Client: My target is a Cro/C1-type helix-turn-helix DNA-binding domain protein, and my binder is an antibody Fv.

Target sequence: MAKKELITGNDLSLMMERLGIGINGLAWYWGIDRNTIGNYKRLGKKPLPKQKQFKILIRDLESNVEQVKAEFEETKQQ

Starting Fv: VH: EVKLLESGPGLVQPSQTLSLTCTVSGFHLLVKGVSWVRQPPGKGLEWIAAIAFDGTKYYNSALKSRLSINRDTSKSQVFLKMNSLQTEDTAIYFCTRIRGRGGIDYWGPGTMVTVSS VL: DIQMTQSPPSLSASLGDKVTITCQASQDIGRYLAWYQQKPGKAPRQLIRYASSLVLGTPSRFSGSGSGRDFSFSISNVASEDIASYYCLQFNSLLTFGAGTKLEIK

A model of the two together, with the target as the first chain:
């Protein structure tokens, strides 16, 4: 059910919790600064910037989360 | 399923502007970035420019003054322009996919550009 | 800008040999280093990412190691299909290739 027009900071936080991906993994996968993700989460009920961008990014992450998490663990191995 | 395909003029004259197009499929430009890498005949690989998923542009510093990278996400296309061409710009130009901190994971077949008077 | 020094520029090996190629970064790049194989007339393909992680489909005779500034790539039990040029790529800040190493079989 896609009644919600805008993705908010809270939606980002809930998505991350549901998928089990932390700030470090998300920053790595999207290639953006960790503090920027933190700032997005702190928006709370306010919408994220670049709505089309984030809708597509979130759908991509949801479709690939287990591969993304496995590759992130790869970056930490010696 | 991921595919990148370069298209360009083949033969150009010195001092002209090179215009290259990369058409991508199997991924969205708003999710993954694209870069350009060139290889002069018989020589090594040289990264020249990139456009990230968020539209941020990056250029090889030695070439930056001659380069412009742009995209049209609705057409799944990335464009490279290089002005003031010289014979040493003769190379195969590859379009590549980049992801955040993952490097280059896919390459197009490349397109040959010859700069000759 | 980060410079990558790759050596040697060329290698000649017998079938079954072990060969080693090195890359040195001008500054610390962590583990953000990949290795590519390019066969004549073809586009390169990624063999190793994050310095040591084999990409799916890379034969186990290929290996990589290192972190920080010094990196090694090895092929054990060199086979005829390994005739290619090999490049490192740093992707910590912008993208920089090493100069490449041409492997020939004698």
């Amino acid at each position: 059910m896609a009644k919600k027009e805008l993705i908010t900071g809270n939606d980002l936080s809930l998505m991350m919790e549901r998928l089990g991906i932390g700030i470090n993994g998300l920053a790595w996968y999207w290639g953006i600064d960790r503090n920027t993700i933190g700032n997005y989460k702190r928006l709370g009920k306010k919408p994220l910037p670049k709505q089309k961008q984030f809708k597509i990014l979130i759908r991509d992450l949801e479709s690939n989360v287990e591969q993304v998490k496995a590759e992130f663990e790869e970056t930490k191995q010696q | 399923e991921v595919k990148l395909l370069e298209s360009g003029p083949g033969l150009v004259q010195p001092s002209q502007t090179l215009s290259l197009t990369c058409t991508v499929s199997g991924f969205h430009l708003l999710v993954k970035g694209v870069s350009w890498v060139r290889q002069p005949p018989g020589k090594g690989l040289e990264w020249i420019a990139a456009i990230a998923f968020d539209g941020t542009k990056y250029y090889n510093s030695a070439l930056k003054s001659r380069l412009s990278i742009n995209r049209d996400t609705s057409k799944s296309q990335v464009f490279l322009k290089m002005n003031s061409l010289q014979t040493e710009d003769t190379a195969i130009y590859f379009c590549t996919r980049i992801r955040g901190r993952g490097g280059i994971d896919y390459w197009g077949p490349g397109t040959m550009v010859t700069v000759s008077s | 800008d980060i410079q990558m020094t790759q050596s040697p520029p060329s290698l000649s090996a017998s079938l079954g040999d072990k060969v080693t190629i090195t890359c040195q970064a001008s500054q610390d790049i962590g583990r953000y280093l990949a290795w590519y194989q390019q066969k004549p007339g073809k586009a390169p393909r990624q063999l190793i990412r994050y310095a040591s992680s084999l990409v799916l489909g890379t034969p186990s005779r290929f290996s990589g190691s290192g972190s920080g500034r010094d990196f090694s790539f090895s092929i054990s039990n060199v086979a005829s299909e390994d005739i290619a040029s090999y490049y490192c790529l740093q992707f910590n800040s912008l993208l920089t290739f090493g100069a490449g190493t041409k492997l020939e079989i004698k």

Where is the site?

Consultant: It spans the target's W28 to G31, the helical face from K52 to D60, and E71 to Q78. Each chain is numbered sequentially, and residues without a heavy-chain or light-chain label are the target's. Every structure and outcome here is a model's prediction, untested by experiment. Each mutant is compared with the template, the best design so far.

Client: Heavy-chain L30 packs against K52, Q53 and I56, and heavy-chain F53 against W30, I32, Q53 and L57. What affinity change is expected for heavy-chain L30E+F53K?

Consultant: A large predicted decrease, with no reliable pose. Charges probably suit this partly hydrophobic patch poorly, though neither substitution is isolated.

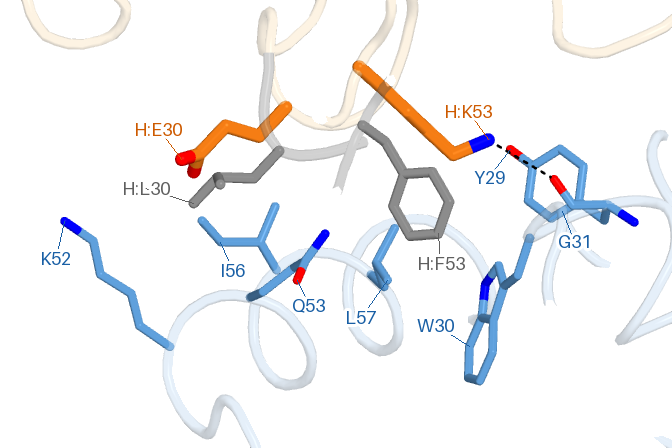
Heavy-chain L30E+F53K near W30, Q53, I56 and L57, with old side chains gray, new ones orange and target residues blue. The close-ups each come from a single predicted structure, whose polar contacts are dashed; some don't hold up in repeat predictions, and the text doesn't count them.

Client: Heavy-chain R101 rests against W28. Does heavy-chain R101F compromise recognition?

Consultant: Yes, in the prediction. The mutant has no dependable pose, so contacts cannot explain why a ring fares worse beside this tryptophan.

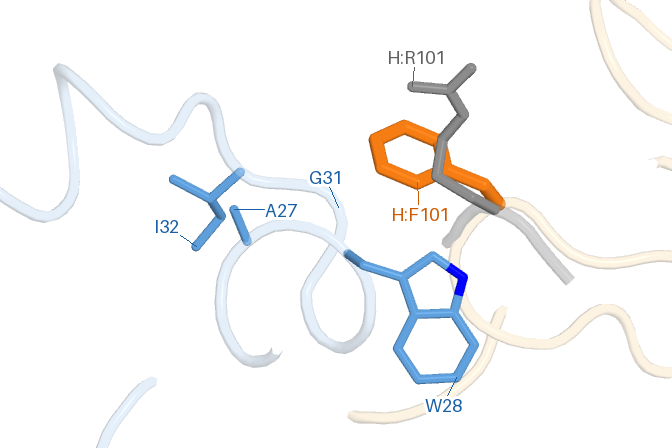
Heavy-chain R101F beside W28 and G31.

Client: Heavy-chain K32 hydrogen-bonds to Y29, and heavy-chain F53 lies on the W30 and L57 patch. What would you anticipate from heavy-chain K32F+F53I?

Consultant: A predicted improvement, making this the template. The phenylalanine only grazes Y29, while the isoleucine packs against W30 and L57 and its backbone hydrogen-bonds to Q53. The smaller side chain may let the loop settle closer, but either substitution could be responsible.

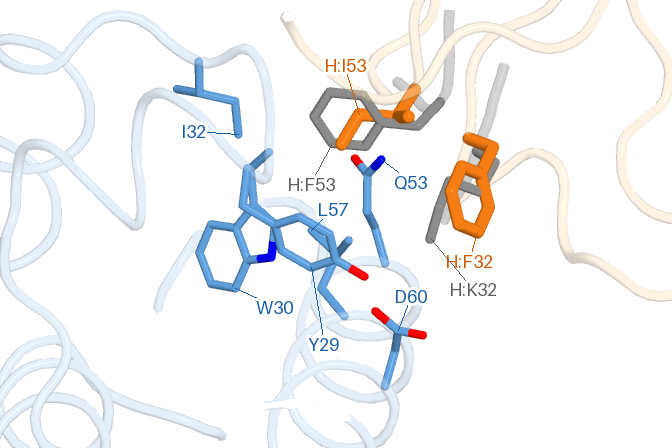
Heavy-chain K32F+F53I near Y29, W30, Q53 and L57.

Client: Heavy-chain V31 touches L57 and D60, and light-chain R31 hydrogen-bonds to the T75 and Q77 backbone. Is heavy-chain V31H + light-chain R31Y better, worse or the same?

Consultant: Much worse, by prediction, and without a credible pose. Histidine may crowd the helix, or tyrosine may fail to replace arginine's bonds.

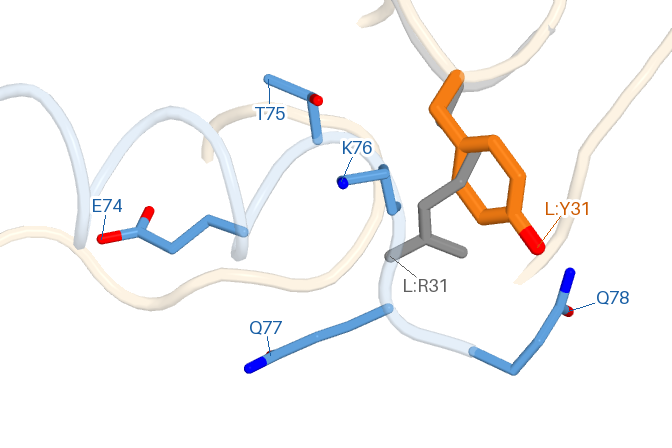
Light-chain R31Y near T75 and Q77, overlaid on the earlier design's pose.

Client: Heavy-chain G102 brushes W28, while light-chain R49, a framework residue, forms salt bridges with E71 and E74. Would binding be better or worse after heavy-chain G102S + light-chain R49S?

Consultant: Far worse, the model suggests, and it finds no convincing pose. Serine cannot form those salt bridges, and losing glycine might also strain the loop.

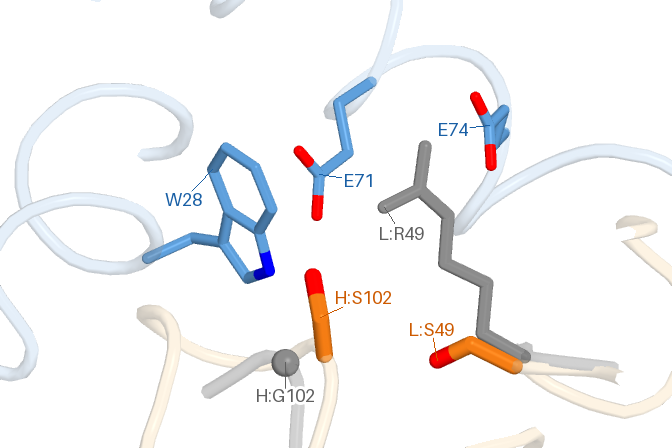
Heavy-chain G102S + light-chain R49S near W28, E71 and E74, overlaid on the earlier design's pose.

Client: Light-chain R31 holds the T75 and Q77 backbone. Light-chain Y50 hydrogen-bonds to E71 and contacts W28, E74 and T75. Is light-chain R31N+Y50H expected to enhance or reduce affinity?

Consultant: It is expected to reduce it. Asparagine keeps the T75 bond but loses Q77, and histidine touches only T75. Both may be too short.

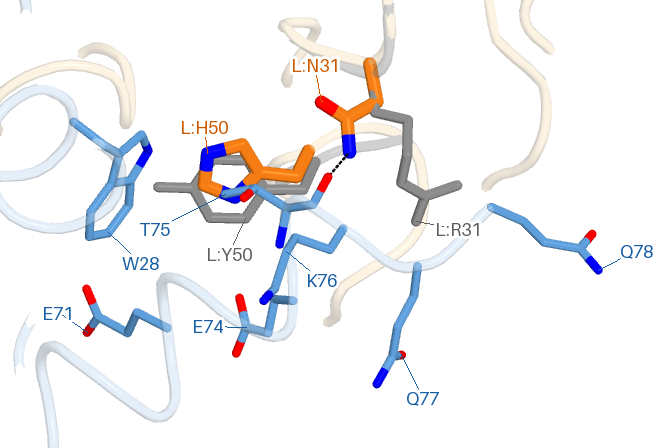
Light-chain R31N+Y50H near E71, T75 and Q77.

Client: Heavy-chain L30 now packs against Q53 and bonds to it through the backbone. What is the expected affinity change for heavy-chain L30F?

Consultant: A predicted increase, so this becomes the template. Phenylalanine keeps that bond and covers K52, Q53 and I56. Its broad ring probably buries more of the helix face.

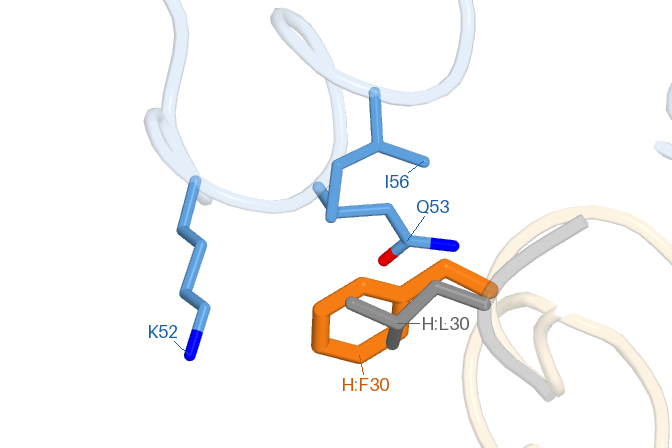
Heavy-chain L30F against K52, Q53 and I56.

Client: Here light-chain R31 bonds to the Q77 backbone and touches Q77 and Q78. Does light-chain R31Q compromise recognition?

Consultant: Yes, predicted recognition suffers. Glutamine merely skims T75 and Q78. Arginine's reach and positive charge probably suit the backbone carbonyls at this helix end.

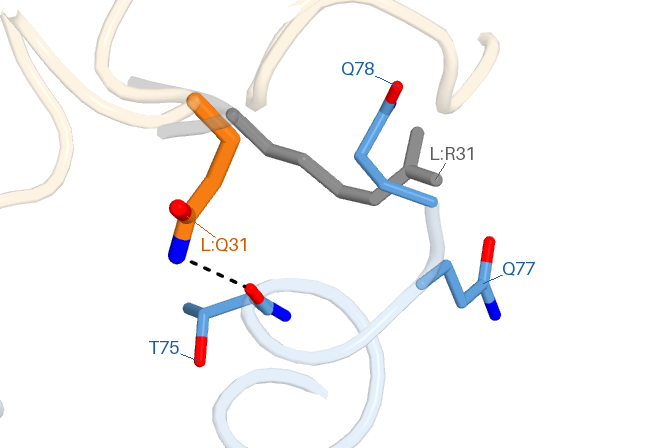
Light-chain R31Q near T75, Q77 and Q78.

Client: Heavy-chain T56 makes no lasting contact, and heavy-chain G100 lightly touches W28 through G31. What would you anticipate from heavy-chain T56N+G100R?

Consultant: A large predicted improvement, and both substitutions join the template. The asparagine stays off the target, while the arginine packs against G31. Heavy-chain R99 and R101 gain packing on W28, and heavy-chain R99 bonds to the Y29 backbone. That apparently outweighs heavy-chain I53 leaving W30 and L57, and heavy-chain R101 losing a backbone-to-backbone bond with W28. CDR-H3 may be better seated, though neither substitution is tried alone.

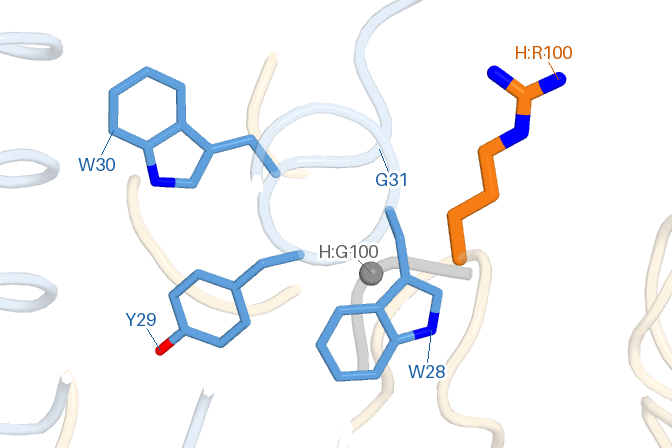
Heavy-chain G100R beside W28, Y29, W30 and G31.

Client: Heavy-chain F30 covers K52, Q53 and I56. Heavy-chain R99 contacts W28 and Y29 and forms a salt bridge with E71. Is heavy-chain F30E+R99G better, worse or the same?

Consultant: It is predicted to be much worse, with no trustworthy pose. Removing both a hydrophobic ring and a salt bridge plausibly weakens two separate anchors.

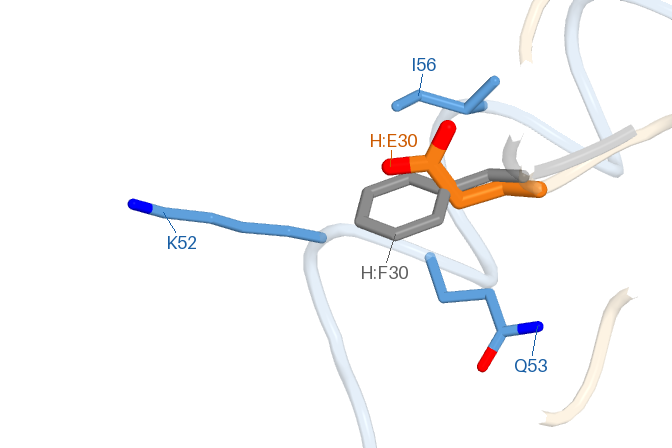
Heavy-chain F30E near K52, Q53 and I56.

Client: Light-chain R49 pairs with E71 and E74, and light-chain Y50 bonds to E71 while packing along E74 and T75. Would binding be better or worse after light-chain R49N+Y50L?

Consultant: Far worse in the model, which cannot place it confidently. The glutamates presumably miss both the positive charge and the hydroxyl.

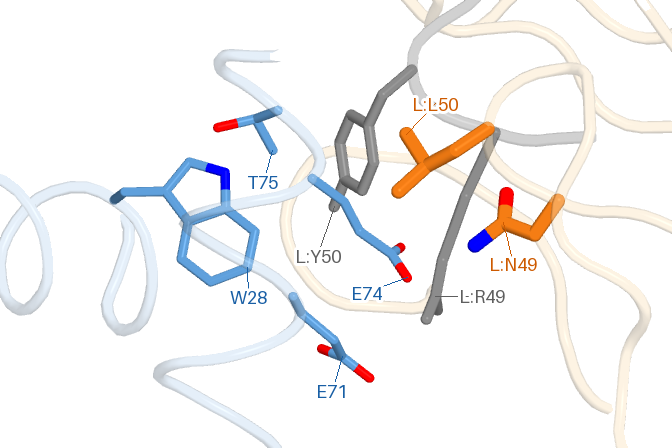
Light-chain R49N+Y50L near E71, E74 and T75.

Client: Light-chain Y50 makes that E71 bond with its hydroxyl. Is light-chain Y50F expected to enhance or reduce affinity?

Consultant: A reduction is expected. The ring packs against W28, E74 and T75 but loses E71, and heavy-chain R99 loses its Y29 bond. Since only the hydroxyl is removed, it seems to matter in itself.

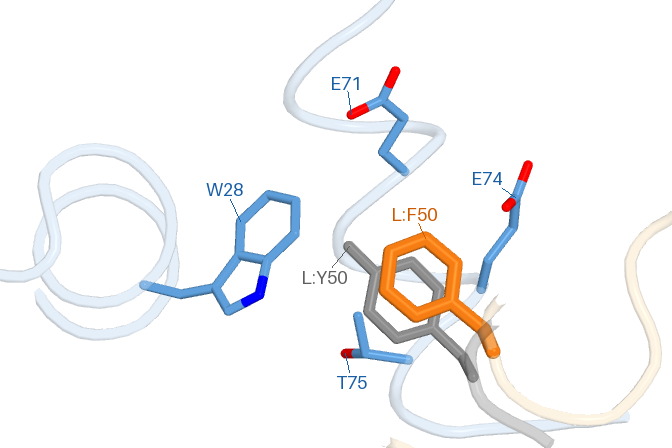
Light-chain Y50F among W28, E71, E74 and T75.

Client: Heavy-chain F32 grazes Y29, and light-chain S53 rests against E74. What affinity change is expected for heavy-chain F32R + light-chain S53G?

Consultant: A predicted decrease. The arginine packs against Y29 and hydrogen-bonds to it, while the glycine hardly reaches E74. Other contacts are gained too, so contacts alone do not explain the decline.

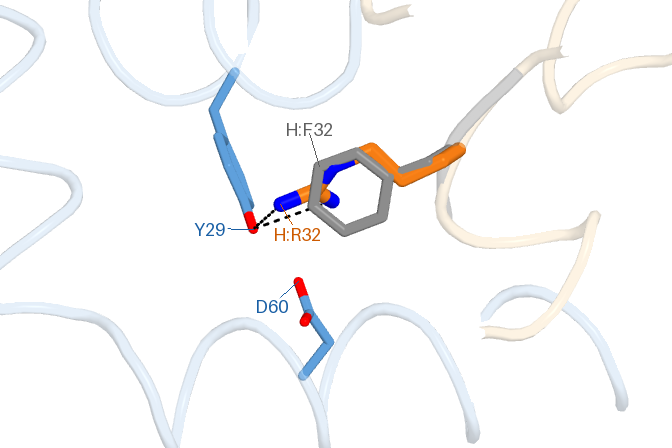
Heavy-chain F32R near Y29 and D60.

Client: Heavy-chain R101 packs against W28 and bonds to it through its own backbone. Does heavy-chain R101P compromise recognition?

Consultant: Yes, severely, according to the prediction. Proline still touches W28, but the bond goes, as do those from heavy-chain R99 to Y29 and light-chain Y50 to E71. Rigid and lacking a backbone NH, it may distort the loop.

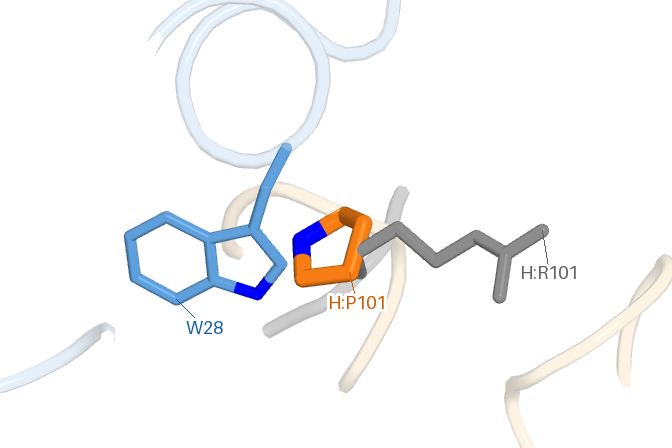
Heavy-chain R101P beside W28.

Client: Heavy-chain F30 lies across K52, Q53 and I56, and the heavy-chain I53 backbone bonds to Q53. What would you anticipate from restoring the originals with heavy-chain F30L+I53F?

Consultant: A predicted decline. Leucine keeps the same partners, and phenylalanine regains W30, I32 and L57 but lacks the backbone bond. This fits the earlier preference for a ring at heavy-chain position 30, and suggests that more contacts need not mean a better fit.

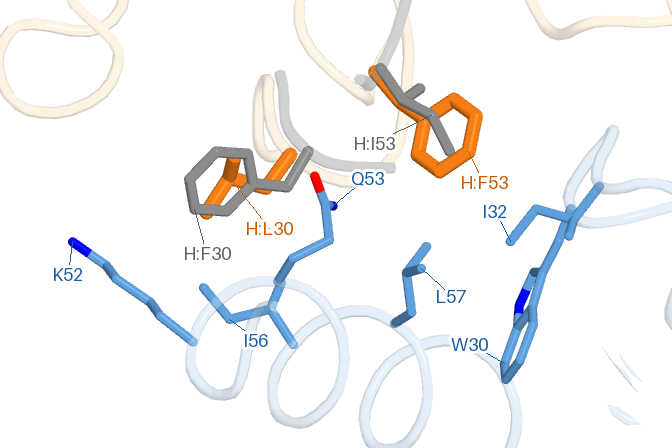
Heavy-chain F30L+I53F near W30, K52, Q53, I56 and L57.

Client: Heavy-chain R99 links W28, Y29 and E71, and light-chain R31 holds the T75 and Q77 backbone. Is heavy-chain R99Y + light-chain R31V better, worse or the same?

Consultant: Much worse, as modelled. Tyrosine touches Y29 and hydrogen-bonds to E71 without a salt bridge, light-chain Y50 loses E71, and valine touches only Q78. Both arginines' polar interactions are probably missed, in unknown proportion.

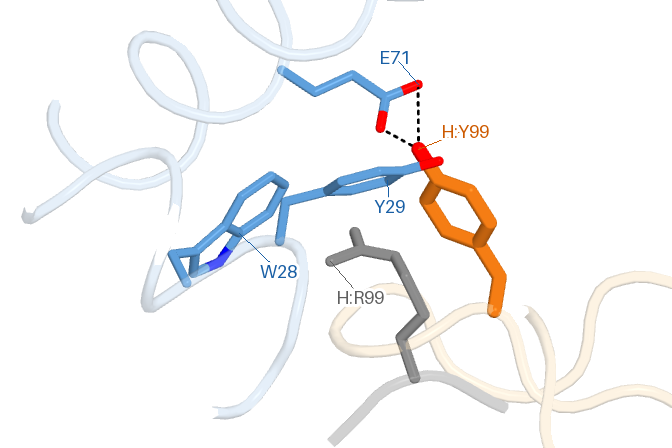
Heavy-chain R99Y near W28, Y29 and E71.

Client: Light-chain R49 bridges E71 and E74. Would binding be better or worse after light-chain R49N alone?

Consultant: Worse, the prediction says. Short, neutral asparagine makes no lasting contact, which points to the value of the salt bridges. The drop is smaller than with light-chain R49N+Y50L, so that leucine probably does additional harm.

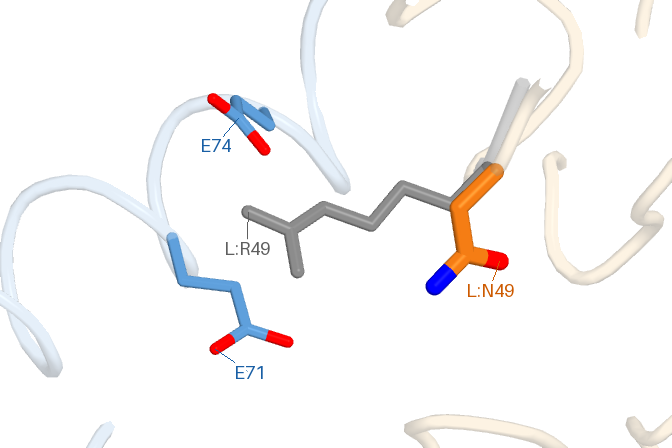
Light-chain R49N near E71 and E74.

Client: Heavy-chain R101 has its packing and backbone bond with W28, and light-chain R49 its two salt bridges. Is heavy-chain R101V + light-chain R49I expected to enhance or reduce affinity?

Consultant: It is expected to reduce it sharply. Valine touches W28 without the bond, isoleucine has no stable contact, and heavy-chain R99 loses W28 and Y29. Both the loop's fit and the charge pairing seem to suffer.

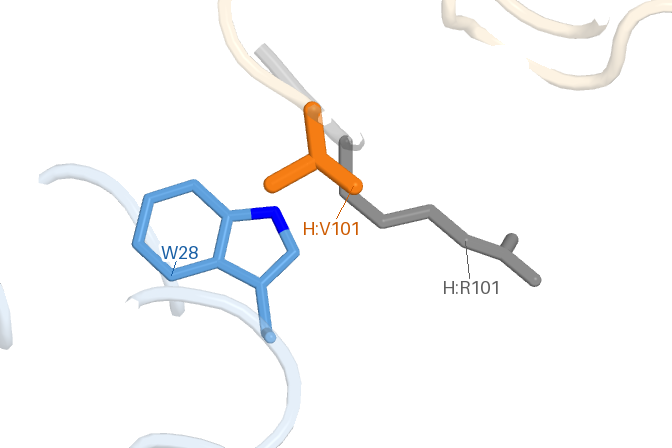
Heavy-chain R101V beside W28.

Client: Which design is best overall?

Consultant: The one carrying heavy-chain L30F+K32F+F53I+T56N+G100R, with the light chain unchanged. It is predicted to bind far better than the start, with a confidently modelled interface.

Final Fv: VH: EVKLLESGPGLVQPSQTLSLTCTVSGFHLFVFGVSWVRQPPGKGLEWIAAIAIDGNKYYNSALKSRLSINRDTSKSQVFLKMNSLQTEDTAIYFCTRIRRRGGIDYWGPGTMVTVSS VL: DIQMTQSPPSLSASLGDKVTITCQASQDIGRYLAWYQQKPGKAPRQLIRYASSLVLGTPSRFSGSGSGRDFSFSISNVASEDIASYYCLQFNSLLTFGAGTKLEIK

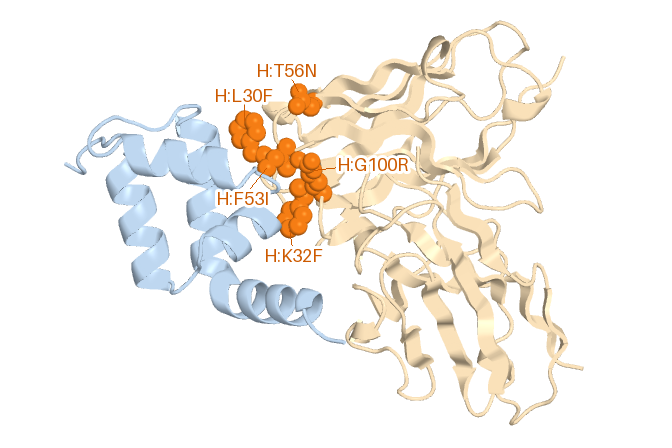
The final complex, with the target pale blue, the binder pale orange and side chains that differ from the start as orange spheres.

Client: So what does this target want from a binder?

Consultant: Over K52, Q53 and I56, the predictions favor an aromatic ring at heavy-chain position 30, with small, nonpolar heavy-chain V31 alongside. Along W28 to G31, they favor arginines at heavy-chain positions 99 to 101, the first also reaching E71. Heavy-chain F32, I53, N56 and R100 are supported only as parts of paired substitutions.

At E71 and E74, they favor the positive charge of light-chain R49 and the hydroxyl-bearing ring of light-chain Y50, with the long light-chain R31 reaching the T75 and Q77 backbone. They argue against shortening or neutralizing those light-chain arginines, dropping that hydroxyl, or putting proline or phenylalanine at heavy-chain position 101. On evidence from pairs only, also avoid replacing heavy-chain R99 or putting charges at heavy-chain positions 30 and 53.